Scientist: The target is a hemerythrin family protein from Spirochaetales: MQIKHISSSSKKTEFIEWDPKFKIGIPIIDKQHEHLVSLCNDFYQSLLKNNDTWNYKTLVKQTMEKCLEYAGTHFREEERLMLASHFSGYKQHKASHDAFTEKCEITYVRIENLPIAEALKFAHFLRDWIQTHIAHEDRLYLPTLLEFLKKNQSKPNGQQS

The starting binder is a nanobody, numbered sequentially along its chain: QGQLVESGGGLVQPGGSLRLSCADAGDTSLILYRAWYRQAPGKERELVARINVIGNINYADFVKGRFTISRDNAKSTLYLQMNSLKPEDTAMYYCARKTADQPSKLYWGQGTRVTVSA

Here is the predicted structure of the unmutated complex.
């Protein structure tokens, strides 16, 4: 009745394994980081289907677009919070976001015509950048942001959080 | 020849609105982003807003929600809706684009003048 062409392996290893140690302790940011990792994994999986000629290029472009669109949304939220909290490392952090964004823009306009080896090199760049960004760079703003959030909680009748 | 043509500038009172348009006769799949810049007398040209190939938008801090960049890809046209205009918004406004084949350069339009009278 049903035909399954999915690999005989019942479990896939994710390109980026989400590790609870990536959590910085701010729920909205942690959810954004987890979602970004998921979108990067979807992009990598689309590259593994490179022999499906009739929809391969469309799928690769769509998954890459979703990943990069979400990265931009996430960066804008982080940058807004860094500015509101007066994080001293904002300039360096934004420069990192901007450099990543530029590399991604250049690759995106060419992705349909990149050889698979070059596309896979870009996927590894995304993984390494995202993991380093989440694990190290985003933690730099954490003390400043937590202090800002505590001070700006509005609580009628002396309520605390 | 001139590939980027701005229009929609003019004289407006404080608090008023204008909508700038930029027609781009050279439709290319290599566009990385399109942007609006402005230059006030005696000042350097500064970014107002940009929208990249994926649709991500960035605004300069001074915009503070007053301006909206948008595009119509079918018409190859970029827009800037400017609301709550202030005298300090008085400037020449330029359309620009950057392409992947020349990523170190911006390609500029001729500009359209916006004057906000105090």
């Amino acid at each position: 009745m049903q035909i399954k062409h999915i690999s005989s392996s019942s479990k896939k290893t994710e390109f980026i394994e989400w590790d609870p140690k990536f959590k910085i302790g701010i729920p909205i940011i942690d959810k954004q980081h987890e979602h970004l990792v998921s979108l990067c994994n979807d992009f990598y999986q689309s590259l593994l289907k490179n022999n499906d000629t009739w929809n391969y290029k469309t799928l690769v472009k769509q998954t890459m677009e979703k990943c990069l669109e979400y990265a931009g949304t996430h960066f804008r939220e982080e940058e807004r919070l860094m500015l509101a909290s007066h994080f001293s490392g904002y300039k360096q952090h934004k420069a990192s976001h901007d450099a990543f964004t530029e590399k991604c823009e250049i690759t995106y306009v060419r992705i349909e015509n990149l050889p698979i080896a070059e596309a896979l090199k870009f996927a590894h760049f995304l993984r390494d950048w995202i993991q380093t960004h989440i694990a190290h760079e985003d933690r730099l703003y954490l003390p400043t942001l937590l202090e800002f959030l505590k001070k700006n909680q509005s609580k009628p009748n002396g309520q605390q959080s | 020849q001139g590939q980027l043509v701005e229009s929609g500038g003019g004289l407006v009172q404080p608090g008023g609105s204008l909508r700038l348009s930029c027609a781009d006769a050279g439709d290319t799949s290599l566009i990385l982003y399109r942007a609006w810049y402005r230059q006030a007398p005696g000042k350097e040209r500064e970014l107002v807003a940009r929208i990249n190939v994926i649709g991500n938008i960035n605004y300069a801090d001074f915009v503070k929600g007053r301006f909206t960049i948008s595009r119509d890809n079918a018409k190859s046209t970029l827009y800037l809706q400017m609301n709550s205009l202030k005298p300090e918004d008085t400037a020449m406004y330029y359309c620009a684009r950057k392409t992947a084949d020349q990523p170190s350069k911006l390609y500029w339009g001729q500009g359209t003048r916006v004057t906000v009278s105090a």

Where does it sit?

Colleague: Against the target's helices, mainly through CDR2. Binder Arg50 and Asn52 make polar contacts with target Glu105, while hydrophobic side chains cover target Leu68, Ile106, Tyr108 and Val109. All structures and outcomes here come from computation, not experiment.

Scientist: What do V53M and I57W do?

Colleague: In CDR2, Val53 rests on target Tyr108 and Val109, and Ile57 grazes target Arg76. Predicted affinity rises, making this the running best. Met53 also reaches target Glu105, while Trp57 lies against Arg76 with a backbone hydrogen bond. An aromatic ring plausibly suits arginine's flat, charged group, though neither mutation is tested alone.

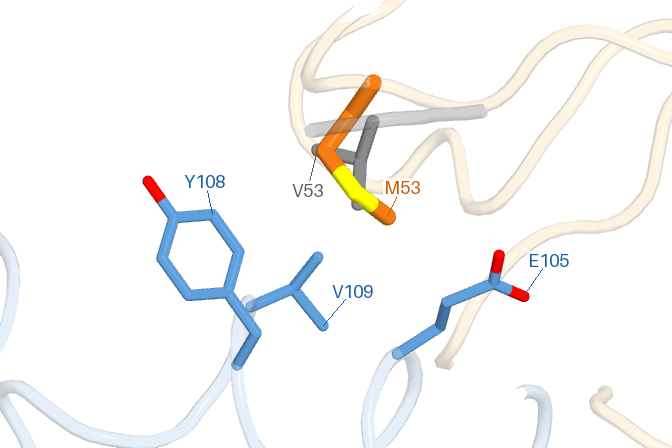
V53M beside target Glu105, Tyr108 and Val109, with the old side chain gray, the new one orange and target residues blue. Only one of the repeated predictions is pictured each time, with dashes for its possible hydrogen bonds; the text counts only contacts that most of the models share.

Scientist: And adding L32T and I54Y?

Colleague: Leu32 in CDR1 touches target Glu105, Ile106 and Val109; Ile54 in CDR2 touches target Glu65, Leu68, Glu69 and Tyr108. The pair raises predicted affinity and is kept. Thr32 holds the same partners, and Tyr54 trades Glu65 for Glu105, perhaps spanning the helices better. Binder Asn56 and Ala100 gain packing, although binder Lys98 loses a salt bridge to target Glu102.

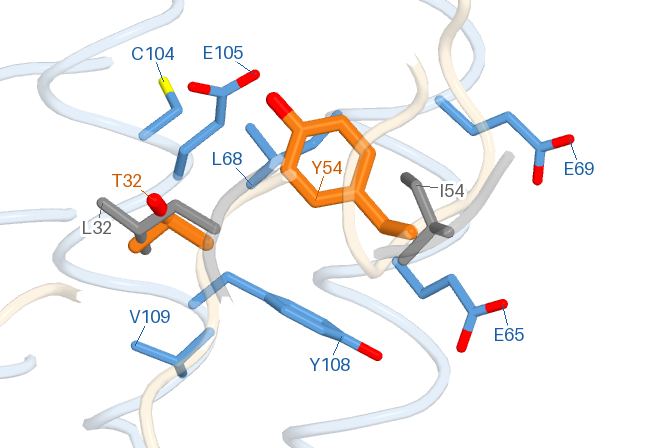
I54Y and L32T among target Leu68, Glu69, Glu105, Tyr108 and Val109.

Scientist: What about T32G with A100Y?

Colleague: Thr32 sits on target Glu105, Ile106 and Val109, and Ala100 in CDR3 shares Ile106. Predicted affinity falls sharply, with no reliable placement of the binder. Glycine may give up useful packing, or tyrosine may crowd a space that fits alanine.

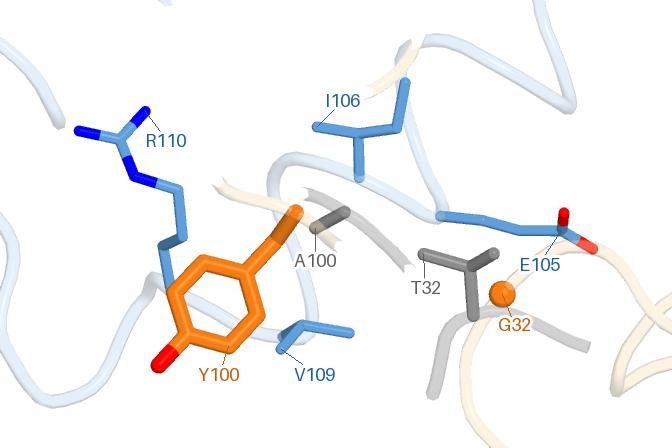
A100Y and T32G near target Glu105, Ile106, Val109 and Arg110.

Scientist: How do Y54V and W57I fare?

Colleague: Tyr54 covers target Leu68, Glu69, Glu105 and Tyr108, while Trp57 holds target Arg76. This step lowers predicted affinity. Val54 reaches target Glu65 instead of Glu105, Ile57 has no lasting contact, and binder Met53 and Asn56 lose some packing. The smaller side chains probably fill the site less well than the rings.

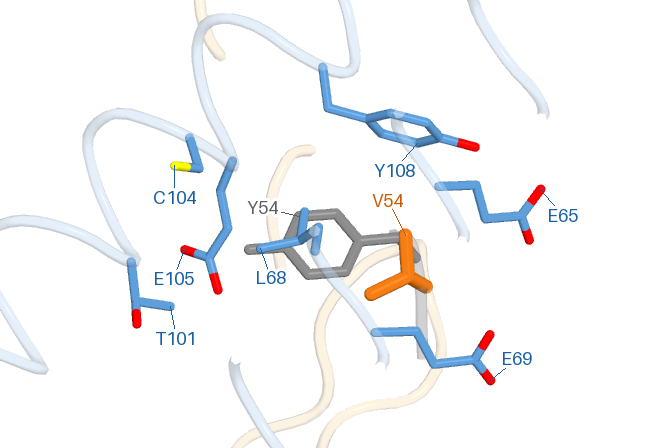
Y54V with target Glu65, Leu68, Glu69, Glu105 and Tyr108.

Scientist: What happens with W57E and N58T?

Colleague: Both original CDR2 residues meet target Arg76, Trp57 closely and Asn58 only faintly. There is a large fall in predicted affinity, and no dependable pose. Glutamate might seem a natural partner for arginine, but charge may not replace tryptophan's broad surface. The threonine could also contribute.

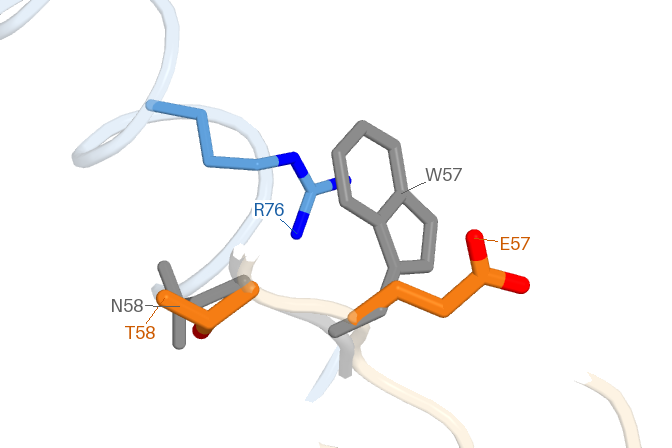
W57E and N58T by target Arg76, with the variant laid onto the earlier design's pose.

Scientist: And N52D with N56D?

Colleague: Asn52 hydrogen-bonds to target Glu105. Asn56 bonds to the backbone of target Leu68 and touches Glu69 and Gly72 there. Predicted affinity drops steeply. The binder adopts a different pose, where Asp52 makes a backbone hydrogen bond with target Asn152 and Asp56 a salt bridge with target Arg80. Aspartate lacks asparagine's side-chain donor, and the original site's glutamates probably repel it.

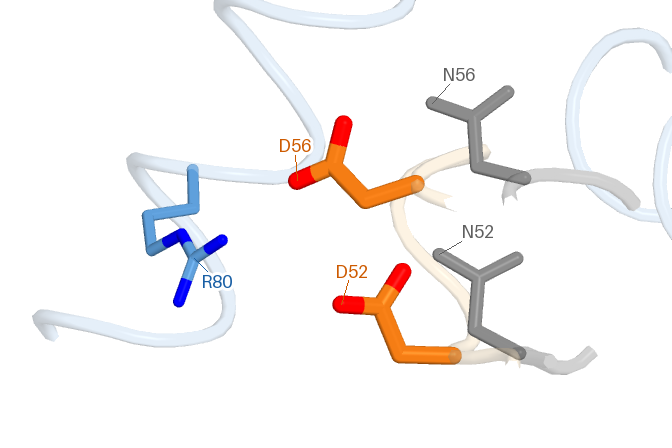
N56D and N52D with target Arg80, the old binder laid onto the new pose.

Scientist: What comes of M53L and W57Q?

Colleague: Met53 lies on target Tyr108 and Val109, and Trp57 on target Arg76. Predicted affinity ends up far below the running best, and the binder's position is uncertain. Leucine stays hydrophobic, so the lost ring is a tempting explanation, but leucine's branching could also fit poorly.

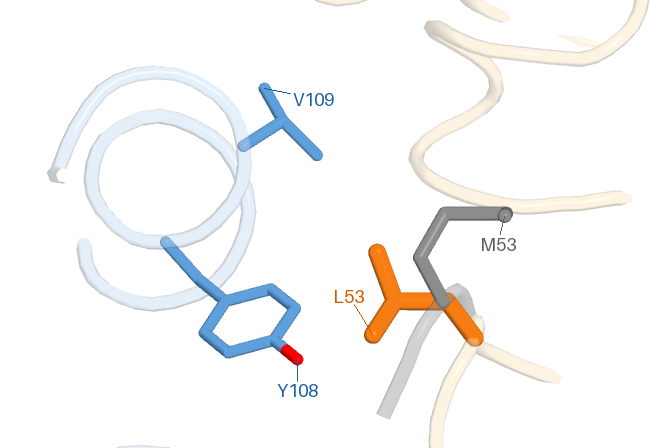
M53L against target Tyr108 and Val109.

Scientist: Suppose the mutations are Y54A and A100V?

Colleague: Tyr54 spans from target Leu68 and Glu69 to Glu105 and Tyr108; Ala100 meets target Ile106. Together they cut predicted affinity heavily. No clear pose emerges. Alanine likely leaves a gap where the ring was, while valine adds bulk in CDR3.

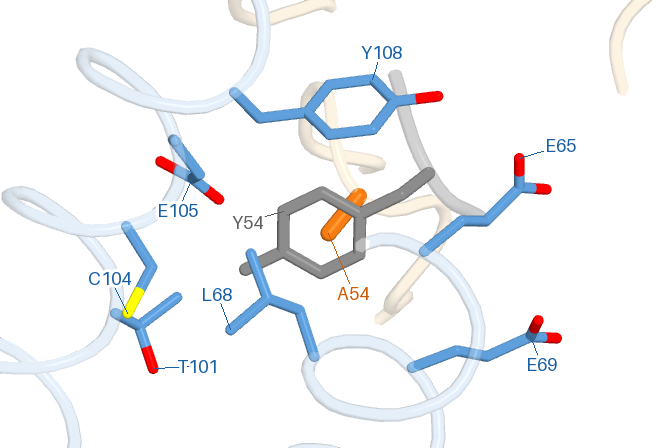
Y54A near target Leu68, Glu69, Glu105 and Tyr108, with the variant placed in the earlier design's pose.

Scientist: How about N56R and A100I?

Colleague: Asn56 nestles by target Gly72 and bonds to the target's Leu68 backbone, and Ala100 touches target Ile106. Predicted affinity falls a long way, leaving no trustworthy arrangement. Both replacements are larger, so crowding may outweigh any attraction between arginine and the acidic surface.

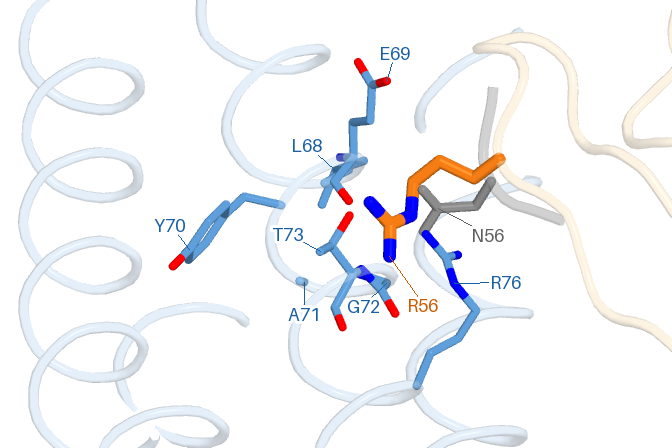
N56R beside target Leu68, Glu69, Gly72 and Arg76, with the variant overlaid on the earlier design's pose.

Scientist: What do N52L and Y54V give?

Colleague: Asn52 hydrogen-bonds to target Glu105, which Tyr54 also touches. The result is much lower predicted affinity. Val54 retains tyrosine's partners, and Leu52 contacts target Thr101 and Glu105 without that bond. Binder Arg50 switches its salt bridge from target Glu105 to Asp98. Disrupting the polar contacts around Glu105 may cost more than new bonds from binder Met53 and Lys98 return.

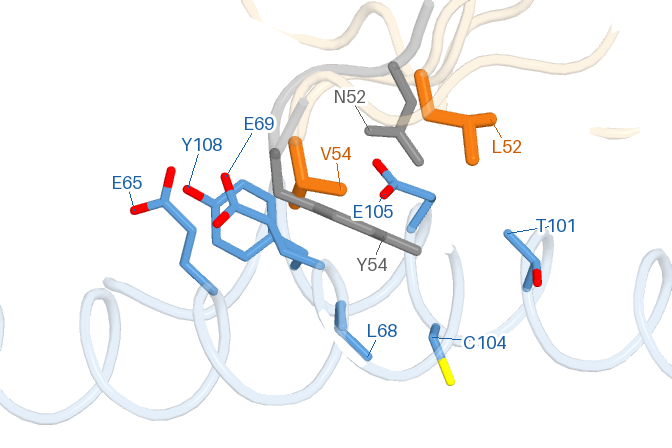
Y54V and N52L among target Leu68, Glu69, Thr101, Glu105 and Tyr108.

Scientist: And I31T with N52V?

Colleague: Ile31 in CDR1 just brushes target Val109, while Asn52 bonds to target Glu105. Predicted affinity declines sharply, and the complex cannot be modelled with confidence. Valine, like aspartate and leucine, offers no side-chain donor for Glu105, a possible common cause, though each comes with another mutation.

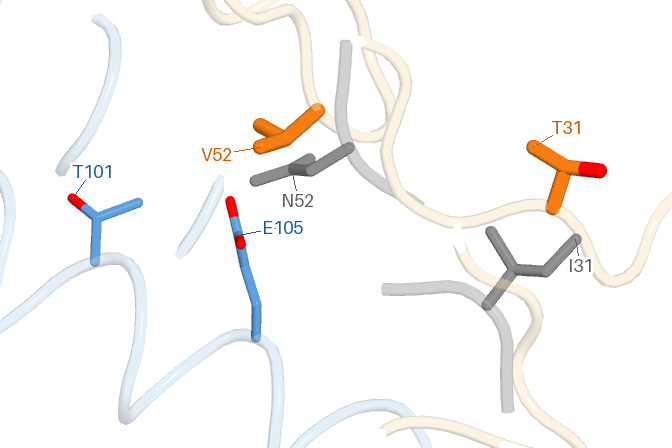
N52V and I31T with target Thr101 and Glu105.

Scientist: What is the effect of T32D and R50H?

Colleague: Thr32 contacts target Glu105, Ile106 and Val109, and Arg50 in CDR2 forms the salt bridge to Glu105. A steep fall in predicted affinity follows, without a settled pose. Histidine is shorter and mostly neutral, and aspartate brings negative charge near that glutamate, so both could spoil the charge match.

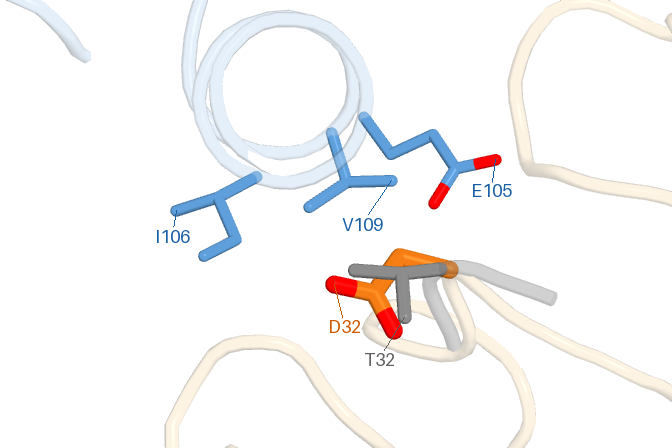
T32D by target Glu105, Ile106 and Val109, with the variant set onto the earlier design's pose.

Scientist: Where do Y54F and N56P lead?

Colleague: Tyr54 and Asn56 both engage target Leu68 and Glu69, the asparagine with a hydrogen bond to the backbone. Predicted affinity is far lower, and no placement is convincing. Proline cannot donate that bond and may distort CDR2, although losing tyrosine's hydroxyl could matter too.

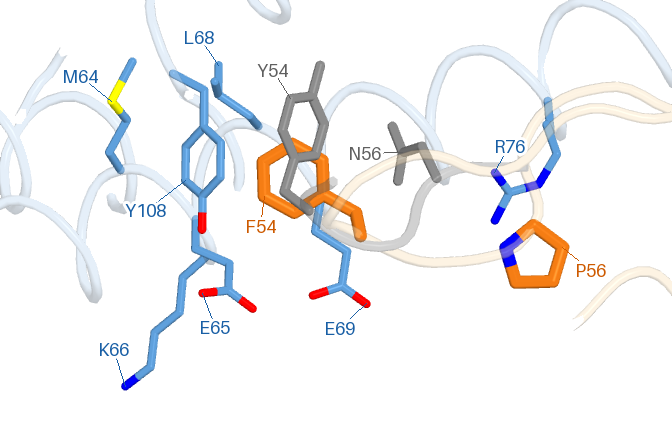
Y54F and N56P near target Glu65, Leu68, Glu69 and Tyr108, with the variant in the earlier design's pose.

Scientist: What about L30D and R50N?

Colleague: Leu30 in CDR1 skims target Val109, and Arg50 pairs with target Glu105. This step greatly reduces predicted affinity and leaves the pose unresolved. As with T32D and R50H, removing a positive charge while adding a negative one probably suits this acidic site badly.

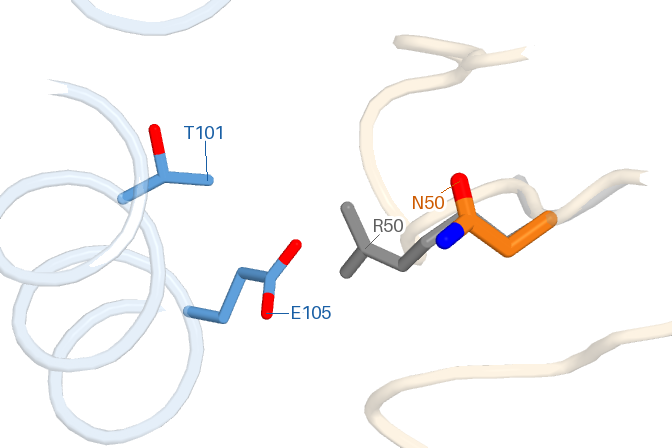
R50N near target Thr101 and Glu105, with the variant superimposed on the earlier design's pose.

Scientist: And M53V with T99S?

Colleague: Met53 rests on target Tyr108 and Val109, while Thr99 in CDR3 has no consistent target contact. Predicted affinity rises, and both mutations are kept. The restored Val53 touches the same two residues, and Ser99 also lacks a steady partner, so these contacts do not explain the gain.

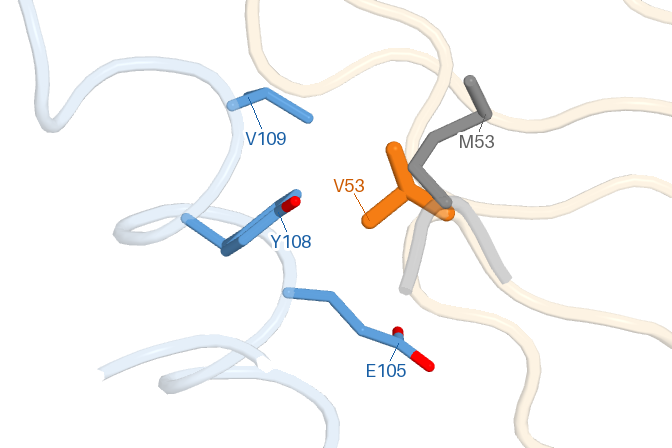
M53V beside target Glu105, Tyr108 and Val109.

Scientist: Which design is best overall?

Colleague: The one carrying L32T, I54Y, I57W and T99S, with predicted affinity far above the start: QGQLVESGGGLVQPGGSLRLSCADAGDTSLITYRAWYRQAPGKERELVARINVYGNWNYADFVKGRFTISRDNAKSTLYLQMNSLKPEDTAMYYCARKSADQPSKLYWGQGTRVTVSA

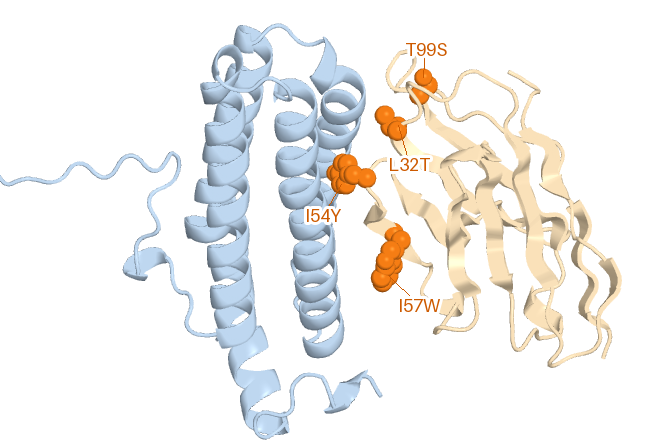
The whole final complex, with the target pale blue, the binder pale orange and side chains that differ from the start as orange spheres.

Scientist: So what does this target want from a binder?

Colleague: The predictions favor an interface carried by CDR2. Target Glu105 is best served by a long positive side chain and a neutral hydrogen-bond donor, binder Arg50 and Asn52. Compact Asn56 bonds to the target backbone, at Glu69 in the final model. Aromatics are favored at binder 54, spanning target Leu68 to Tyr108, and at binder 57, against target Arg76. Modest side chains, binder Thr32, Val53, Ala100 and Pro103, cover the hydrophobic patch of target Ile106, Tyr108 and Val109.

Because the mutations come in pairs, these individual preferences are inferences. Still, the predictions argue against adding acidic residues at this interface, removing the partners of Glu105, shrinking either aromatic, enlarging binder Ala100, or putting bulk or proline at binder 56.